# A nanobody against a thioredoxin family protein from a Gemmatimonadota bacterium

Target, a thioredoxin family protein from a Gemmatimonadota bacterium: MKRAIELVYFEGCPHAIVARERVAEAMRSCGLQEEWTEWDLMDAKTPDWAKRFGSPTVLVDGEDVTGAGPGASAMACRADGAPSTSVIVKALVDW

Starting nanobody and first baseline, numbered straight along the chain: QVQLVESGGGLVQPGRSLRLSCAASGYTISNYAMAWYRQAPGKQRELVASILVTGETMYADSVKGRFTISRDNGKNTVYLQMNSLKPEDTAVYYCNVVFYDYWGQGTQVTVSS

Predicted structure:
């Protein structure tokens, strides 16, 4: 059974590369295939719901792993940066 | 077929210890994050302890310092050492692969005077 894992980002956000690396690491530590959906905020095909988030946002089953909702960071490079690997792991294992 | 069989439960007095075992067949536990869950009557199933592929462990606050999850990859078995048991630990205990959506029978742990 797979959880829905999504990365919302845009090119030029320095935290996006870090977030991608940490998602991969978290998934390896759980024994999951390193496969997730990426949503580029600069891509016209990216759905409108994703544009409510900033870069980078890691979603597990549609929920921001940091507990922050969509809002003030929409379409922005987030000041809080990439979530830590441990935060992503806790969301993946549903702590 | 993939199977997980929990064992080691029982009726014990408060303050005593139990060691639960979870024997796996049909897959290799070292490739997955494994967890123990418990469900008390009338409550939602809750995560108790997890062990990652890396060996890193995590615990619910209510059991931290009293319970220890471990695994023996050679026996394809996960353990839960439960020390200083309390009545609130009474539940059916299940092991599972994290994210797996099927459950065995579990093993009953009852802590009572």
């Amino acid at each position: 059974m797979k959880r829905a894992i999504e990365l919302v980002y845009f090119e030029g956000c320095p935290h996006a590369i870090v977030a991608r690396e940490r998602v991969a690491e978290a998934m390896r530590s759980c024994g999951l295939q390193e496969e997730w959906t990426e949503w580029d905020l600069m891509d016209a095909k990216t759905p409108d719901w994703a544009k409510r988030f900033g870069s980078p946002t890691v979603l597990v089953d549609g929920e921001d792993v940091t507990g922050a909702g969509p809002g003030a960071s929409a379409m922005a490079c987030r000041a809080d940066g990439a979530p830590s690997t441990s935060v992503i792991v806790k969301a993946l294992v549903d702590w | 077929q993939v199977q997980l069989v929990e064992s080691g439960g029982g009726l014990v007095q408060p303050g005593r210890s139990l060691r639960l075992s979870c024997a796996a067949s049909g897959y290799t536990i070292s490739n997955y994050a494994m967890a123990w869950y418990r469900q008390a009557p009338g409550k939602q199933r809750e995560l108790v302890a997890s062990i990652l592929v890396t060996g890193e462990t995590m615990y619910a606050d209510s059991v931290k310092g009293r319970f220890t999850i471990s695994r023996d990859n050679g026996k394809n078995t996960v353990y839960l050492q439960m020390n200083s048991l309390k009545p609130e630990d009474t539940a059916v205990y299940y092991c599972n692969v994290v994210f797996y959506d099927y459950w065995g029978q579990g093993t009953q742990v009852t802590v009572s005077s």

Every statement here that a variant binds better or worse comes from a computed estimate of the interface; the structures are modelled too, and nothing was measured.

## CDR3, CDR2 and CDR1: positions 98, 53, 31 and 33

The first step was the replacement V98→F, in CDR3. In simulations of the complex with the target, the V98→F variant was predicted to bind less favorably than the baseline, which therefore stayed in place. V98 had rested against the target's V93, a small nonpolar contact between two valines. For F98 the model offered no placement that could be relied on. Phenylalanine is also nonpolar, so its greater size is the likelier problem, though without a trustworthy pose this is only an inference.

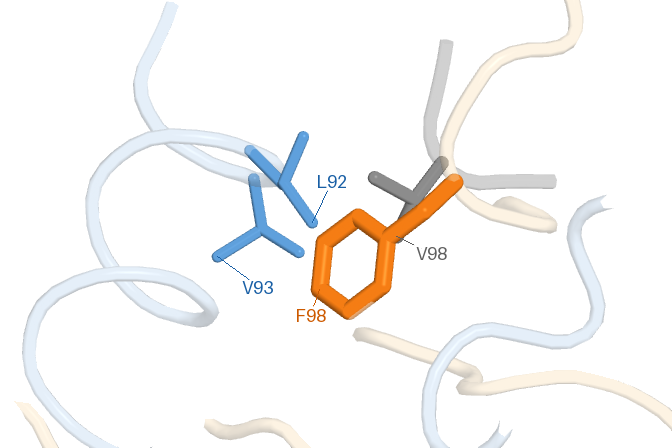
Close-up of V98→F, with the old side chain in gray, the new one in orange and the target's L92 and V93 in blue. Dashes in these pictures mark polar contacts in a single prediction; some don't hold up in repeat predictions, and the text doesn't count them.

The next step was V53→Y, in CDR2. The note beside V53→Y reads that it seemed to hurt predicted binding, and the baseline was kept. V53 had formed a backbone-to-backbone hydrogen bond with the target's S29, while its side chain lay against S29 and C30. With tyrosine in its place, the modelled arrangement was too uncertain to read. A large aromatic ring may simply be too big for a spot that valine had filled.

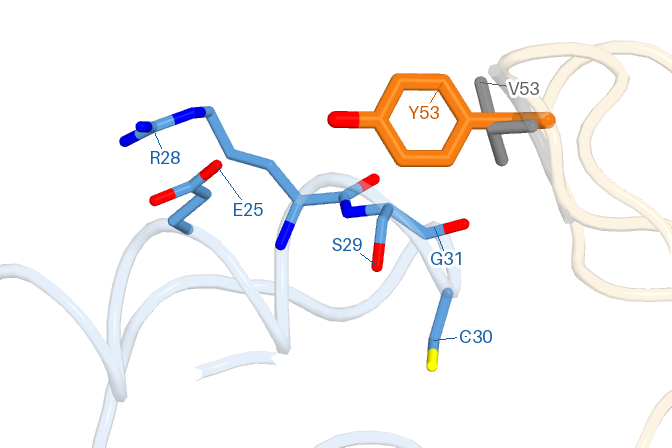
Close-up of V53→Y, the variant laid onto the earlier design's pose, with the target's E25, R28, S29, C30 and G31 drawn.

The third step turned to CDR1 with N31→D. It was through N31→D that the binder was modified, and its predicted affinity for the target held steady, at about the baseline's level; the replacement was not carried forward. N31 had sat at the very edge of the interface, only just reaching the target's G31, and D31 did the same. Adding a negative charge probably mattered little because the side chain had so little to do with the target.

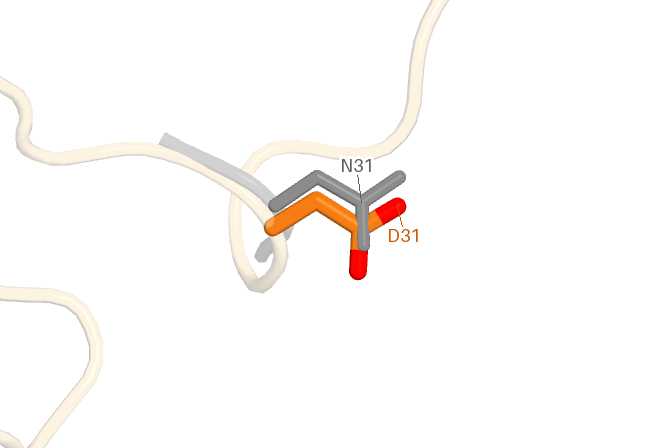
Close-up of N31→D, where no target residue is close enough to be drawn.

Next came A33→Y, also in CDR1. In simulations of the complex with the target, the A33→Y variant was predicted to bind far less favorably than the baseline, which was retained. A33 had made a backbone-to-backbone hydrogen bond with the target's C30 and had lain against that same residue. The model could not settle Y33 into a dependable position. Going from one of the smallest side chains to one of the largest is a plausible cause of the large drop.

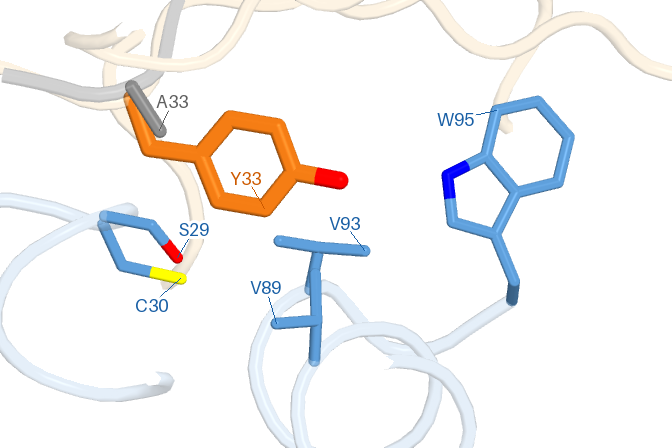
Close-up of A33→Y, the variant laid onto the earlier design's pose, with the target's S29, C30, V89, V93 and W95 drawn.

## CDR2 and CDR3: positions 50, 53, 99 and 59

The following step was S50→I, in CDR2. The note beside S50→I reads that it seemed to help predicted binding, and the variant became the new baseline. S50 had hydrogen-bonded to the target's W95 and lain against it. I50 gave up that hydrogen bond but lay against both V93 and W95. Nearby, the binder's M58 gained contact with the target's K90, while A33 lost its backbone hydrogen bond with C30. A nonpolar side chain probably suits the valine and tryptophan better than a small polar one, enough to outweigh the two lost hydrogen bonds.

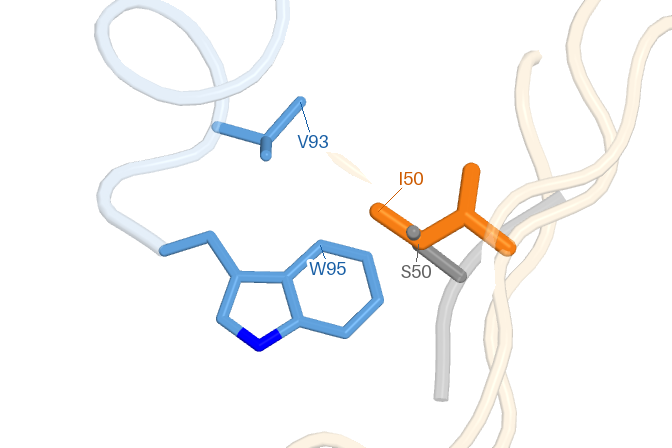
Close-up of S50→I, with the target's V93 and W95 drawn.

Position 53 was then revisited with V53→A. It was through V53→A that the binder was modified, and its predicted affinity for the target fell, so I50 remained in a baseline that still had V53. The backbone hydrogen bond to the target's S29 survived, as it does not depend on the side chain's identity. What disappeared was the side chain's contact with S29. Alanine is likely too small here, just as tyrosine may have been too large.

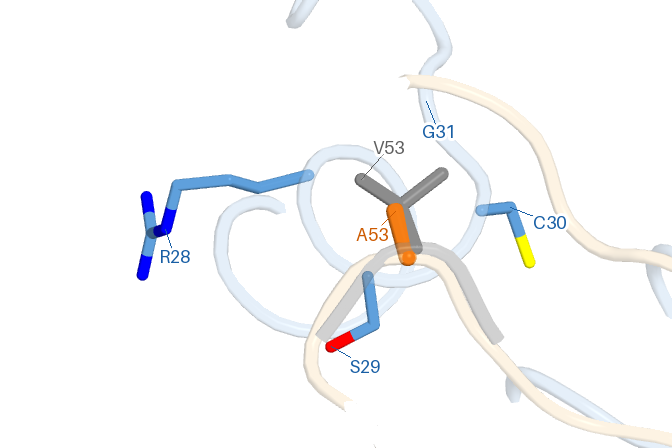
Close-up of V53→A, with the target's R28, S29, C30 and G31 drawn.

In CDR3, the next replacement was F99→W. In simulations of the complex with the target, the F99→W variant was predicted to bind less favorably than the baseline, which did not change. F99 had nestled among the target's C30, L32, L92 and V93. W99 kept L32 and L92, let go of C30 and V93, and reached R3 and I5 instead. The binder's A33 also regained its backbone hydrogen bond with C30, which did not rescue the prediction. The bulkier ring system seems to have traded one set of neighbors for a less favorable one.

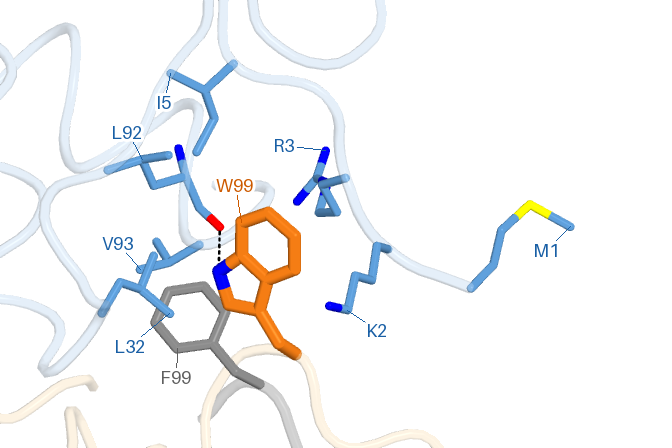
Close-up of F99→W, with the target's M1, K2, R3, I5, L32, L92 and V93 drawn.

The step after that was Y59→L, at the end of CDR2. The note beside Y59→L reads that it seemed not to matter for predicted binding, and the baseline was left alone. Y59 had only grazed the target's W95, and L59 did likewise. Exchanging an aromatic side chain for an aliphatic one probably changed little because neither was engaged to any real extent.

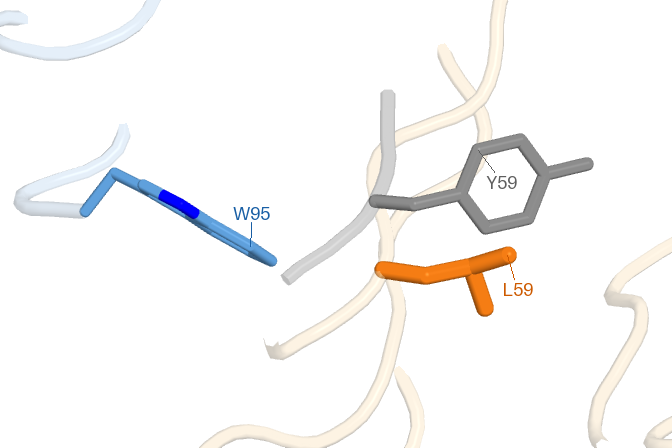
Close-up of Y59→L, with the target's W95 drawn.

## CDR1 with CDR2 and CDR3: positions 33, 32, 100, 59, 99 and 50

CDR1 came up again with A33→V. It was through A33→V that the binder was modified, and its predicted affinity for the target rose, making this variant the new baseline. In the design that already carried I50, A33 had scarcely reached the target's C30; V33 settled firmly against it. The binder's V53 lost its side-chain contact with S29 in exchange. A modest gain in nonpolar size appears to suit this position, whereas the much larger, partly polar tyrosine did not.

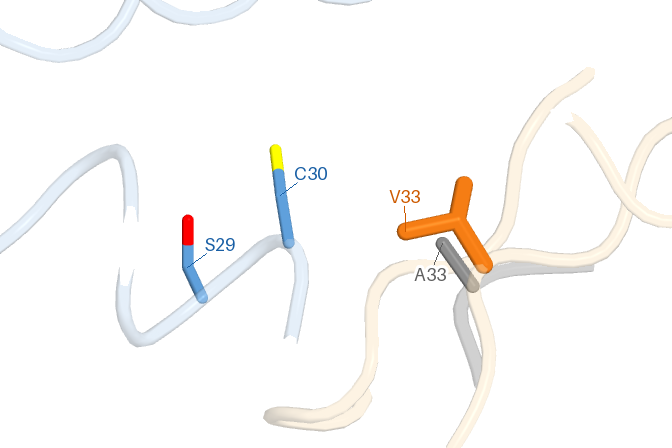
Close-up of A33→V, with the target's S29 and C30 drawn.

The next step joined two replacements, Y32→G in CDR1 and Y100→E in CDR3. In simulations of the complex with the target, the Y32→G/Y100→E variant was predicted to bind more favorably than the baseline and took its place. Neither tyrosine had kept a lasting contact with the target, and neither G32 nor E100 made one. The contacts therefore do not explain the gain. Nor can it be assigned to either replacement, since the two were never tried apart.

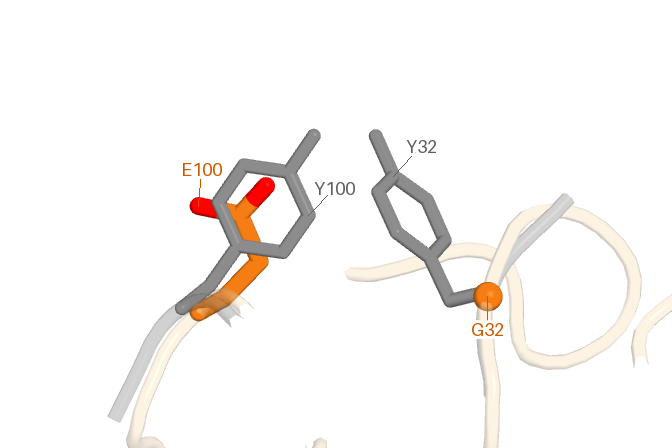
Close-up of Y32→G/Y100→E, where no target residue is close enough to be drawn.

Another pair followed: Y59→E in CDR2 and F99→G in CDR3. The note beside Y59→E/F99→G reads that it seemed not to matter for predicted binding, and the baseline was kept. That is surprising. F99 had made a backbone-to-backbone hydrogen bond with the target's M1 and had lain against C30, L32, L92 and V93, and G99 held none of this. At position 59, glutamate brushed W95 just as tyrosine had. Either F99's contacts count for less than they appear to, or Y59→E made up for their loss; the pair cannot say which.

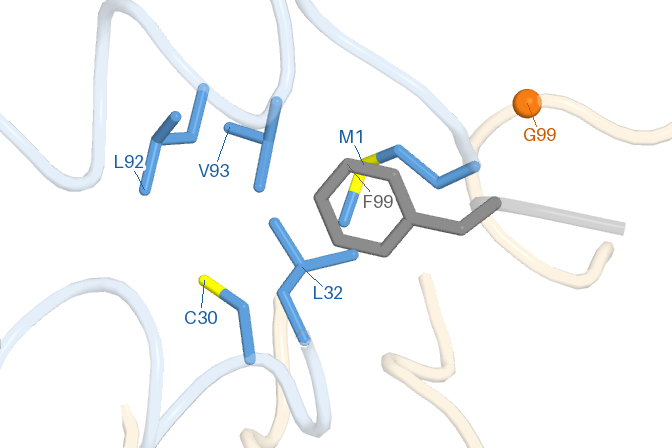
Close-up of F99→G from the Y59→E/F99→G variant, with the target's M1, C30, L32, L92 and V93 drawn.

The next pair was V33→D in CDR1 and I50→R in CDR2. It was through V33→D/I50→R that the binder was modified, and its predicted affinity for the target fell sharply, so V33 and I50 both stayed. V33 had lain against the target's C30, and I50 against V93 and W95. Neither new side chain received a pose worth interpreting. Charged groups are costly to bury beside nonpolar ones, which may account for the drop, but the share due to each replacement is unknown.

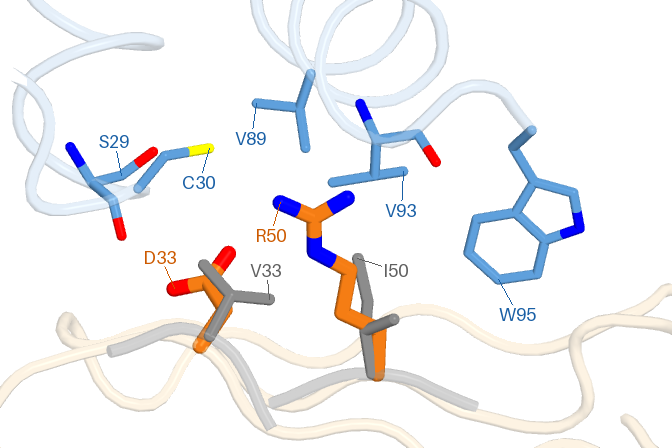
Close-up of V33→D/I50→R, the variant laid onto the earlier design's pose, with the target's S29, C30, V89, V93 and W95 drawn.

## CDR2 and CDR3: positions 52, 99, 53 and 98

In CDR2, the next replacement was L52→F. In simulations of the complex with the target, the L52→F variant was predicted to bind far less favorably than the baseline, which stood. L52 had lain against the target's S29 and V89. F52 kept V89, lost S29, and added C30 and V93. Around it, the binder's V53 picked up S29 while M58 lost V89. The count of neighbors does not account for so large a fall; the bulk of the aromatic ring, disturbing a close fit, is one possibility.

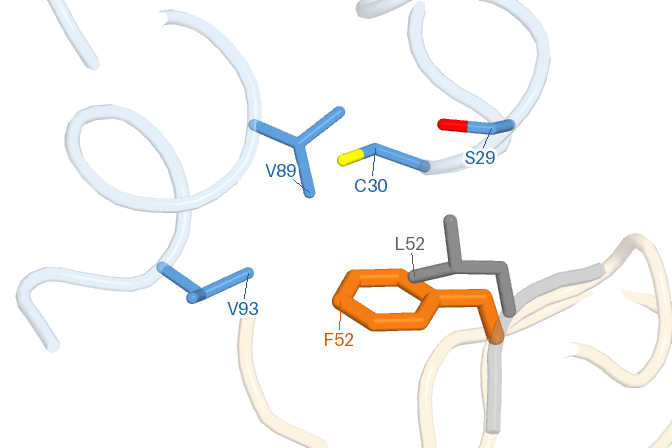
Close-up of L52→F, with the target's S29, C30, V89 and V93 drawn.

Position 99 returned with F99→Y. The note beside F99→Y reads that it seemed to hurt predicted binding, and phenylalanine was kept. Y99 still touched the target's C30, L32 and L92, and its side chain gained a hydrogen bond to the backbone of L92. It lost contact with V93, along with the backbone hydrogen bond to M1. Tyrosine is phenylalanine plus a polar hydroxyl, and that group may be poorly suited to such nonpolar surroundings, even with a hydrogen bond of its own.

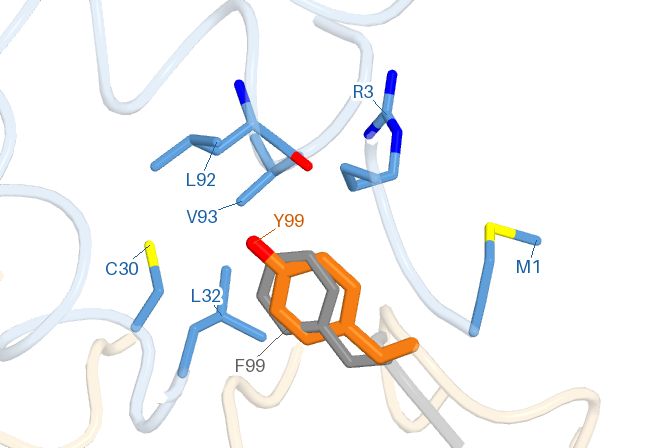
Close-up of F99→Y, with the target's M1, R3, C30, L32, L92 and V93 drawn.

Next was V53→T, in CDR2. It was through V53→T that the binder was modified, and its predicted affinity for the target held steady, so valine remained in the baseline. The backbone hydrogen bond with the target's S29 was preserved. The threonine side chain added hydrogen bonds to the backbone of R28 and S29, and it touched S29 where valine had touched G31. Threonine is close to valine in size, which may be why it was tolerated when alanine and tyrosine were not.

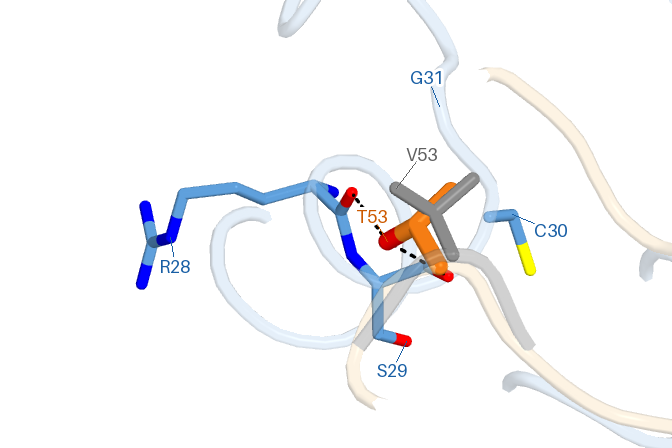
Close-up of V53→T, with the target's R28, S29, C30 and G31 drawn.

In CDR3, the following replacement was V98→M. In simulations of the complex with the target, the V98→M variant was predicted to bind less favorably than the baseline, which was unchanged. M98 still lay against the target's V93, as V98 had, and the binder's V53 gained contact with S29. The contacts alone thus give no reason for the loss. Methionine is longer than valine, and together with the phenylalanine result this suggests that extra size is unwelcome here.

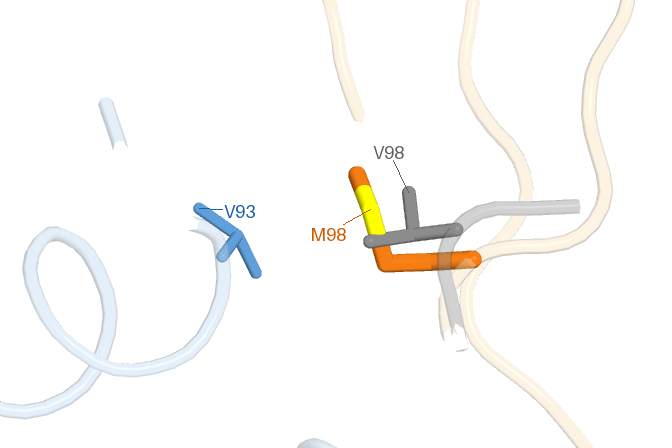
Close-up of V98→M, with the target's V93 drawn.

The next step was F99→W, now in the baseline carrying G32, V33, I50 and E100. The note beside F99→W reads that it seemed to hurt predicted binding, and F99 was kept. This time W99 held on to all four of the target's C30, L32, L92 and V93, and its side chain gained a hydrogen bond to the backbone of C30. The backbone hydrogen bond with M1 was lost. Tryptophan's larger size may again be the difficulty, since it fared worse in both backgrounds despite different contacts.

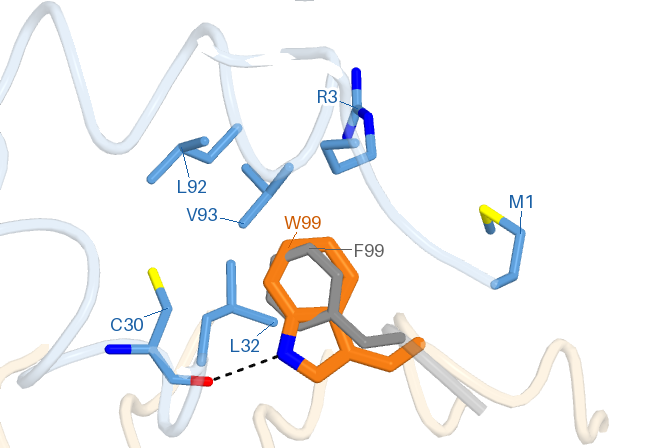
Close-up of F99→W in the later baseline, with the target's M1, R3, C30, L32, L92 and V93 drawn.

## The whole interface

That was the last step. The overall best design carries Y32→G, A33→V, S50→I and Y100→E, and it is predicted to bind far better than the starting nanobody, through an interface modelled with confidence.

Final design: QVQLVESGGGLVQPGRSLRLSCAASGYTISNGVMAWYRQAPGKQRELVAIILVTGETMYADSVKGRFTISRDNGKNTVYLQMNSLKPEDTAVYYCNVVFEDYWGQGTQVTVSS

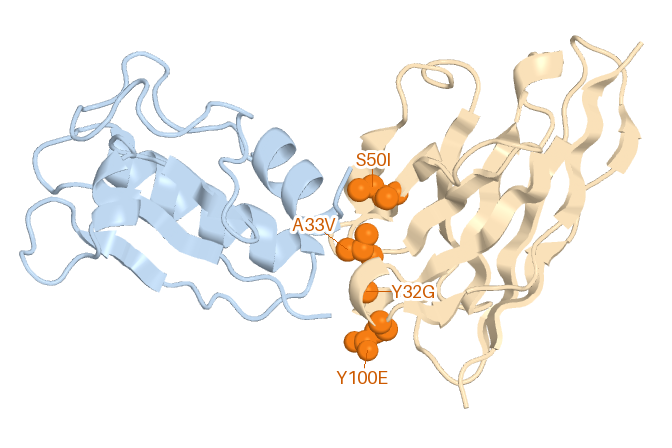
The whole final complex, with the target in pale blue, the binder in pale orange and the side chains that differ from the start shown as orange spheres.

## What this target wants from a binder

The predictions favor a mostly nonpolar binder surface, closely matched in size to the target's S29, C30, V89, L92, V93 and W95. At position 50, they favor isoleucine over serine, against V93 and W95. At position 33, they favor valine, a little larger than alanine, against C30; tyrosine there fared far worse. Charge at these two positions looks unwise, although aspartate and arginine were only tried together.

Position 52 favors leucine over phenylalanine, and position 98 favors valine over phenylalanine or methionine. Position 53 favors a mid-sized side chain, valine or threonine, beside a backbone hydrogen bond to S29. In the final model, the binder's L47, T54 and M58 also touch the target, but they were never varied.

Position 99 calls for more caution. Phenylalanine was favored over tyrosine and tryptophan, yet glycine, tried together with Y59→E, did about as well. A snug aromatic contact there may help less than it seems to.

Positions 31 and 59, at the rim, tolerated the changes tried. Glycine at 32 and glutamate at 100 were favored as a pair, for reasons the contacts do not show. Above all, the predictions advise against adding bulk where a side chain already fits: at positions 33, 52, 53, 98 and 99, every switch to a larger aromatic side chain was predicted to weaken binding.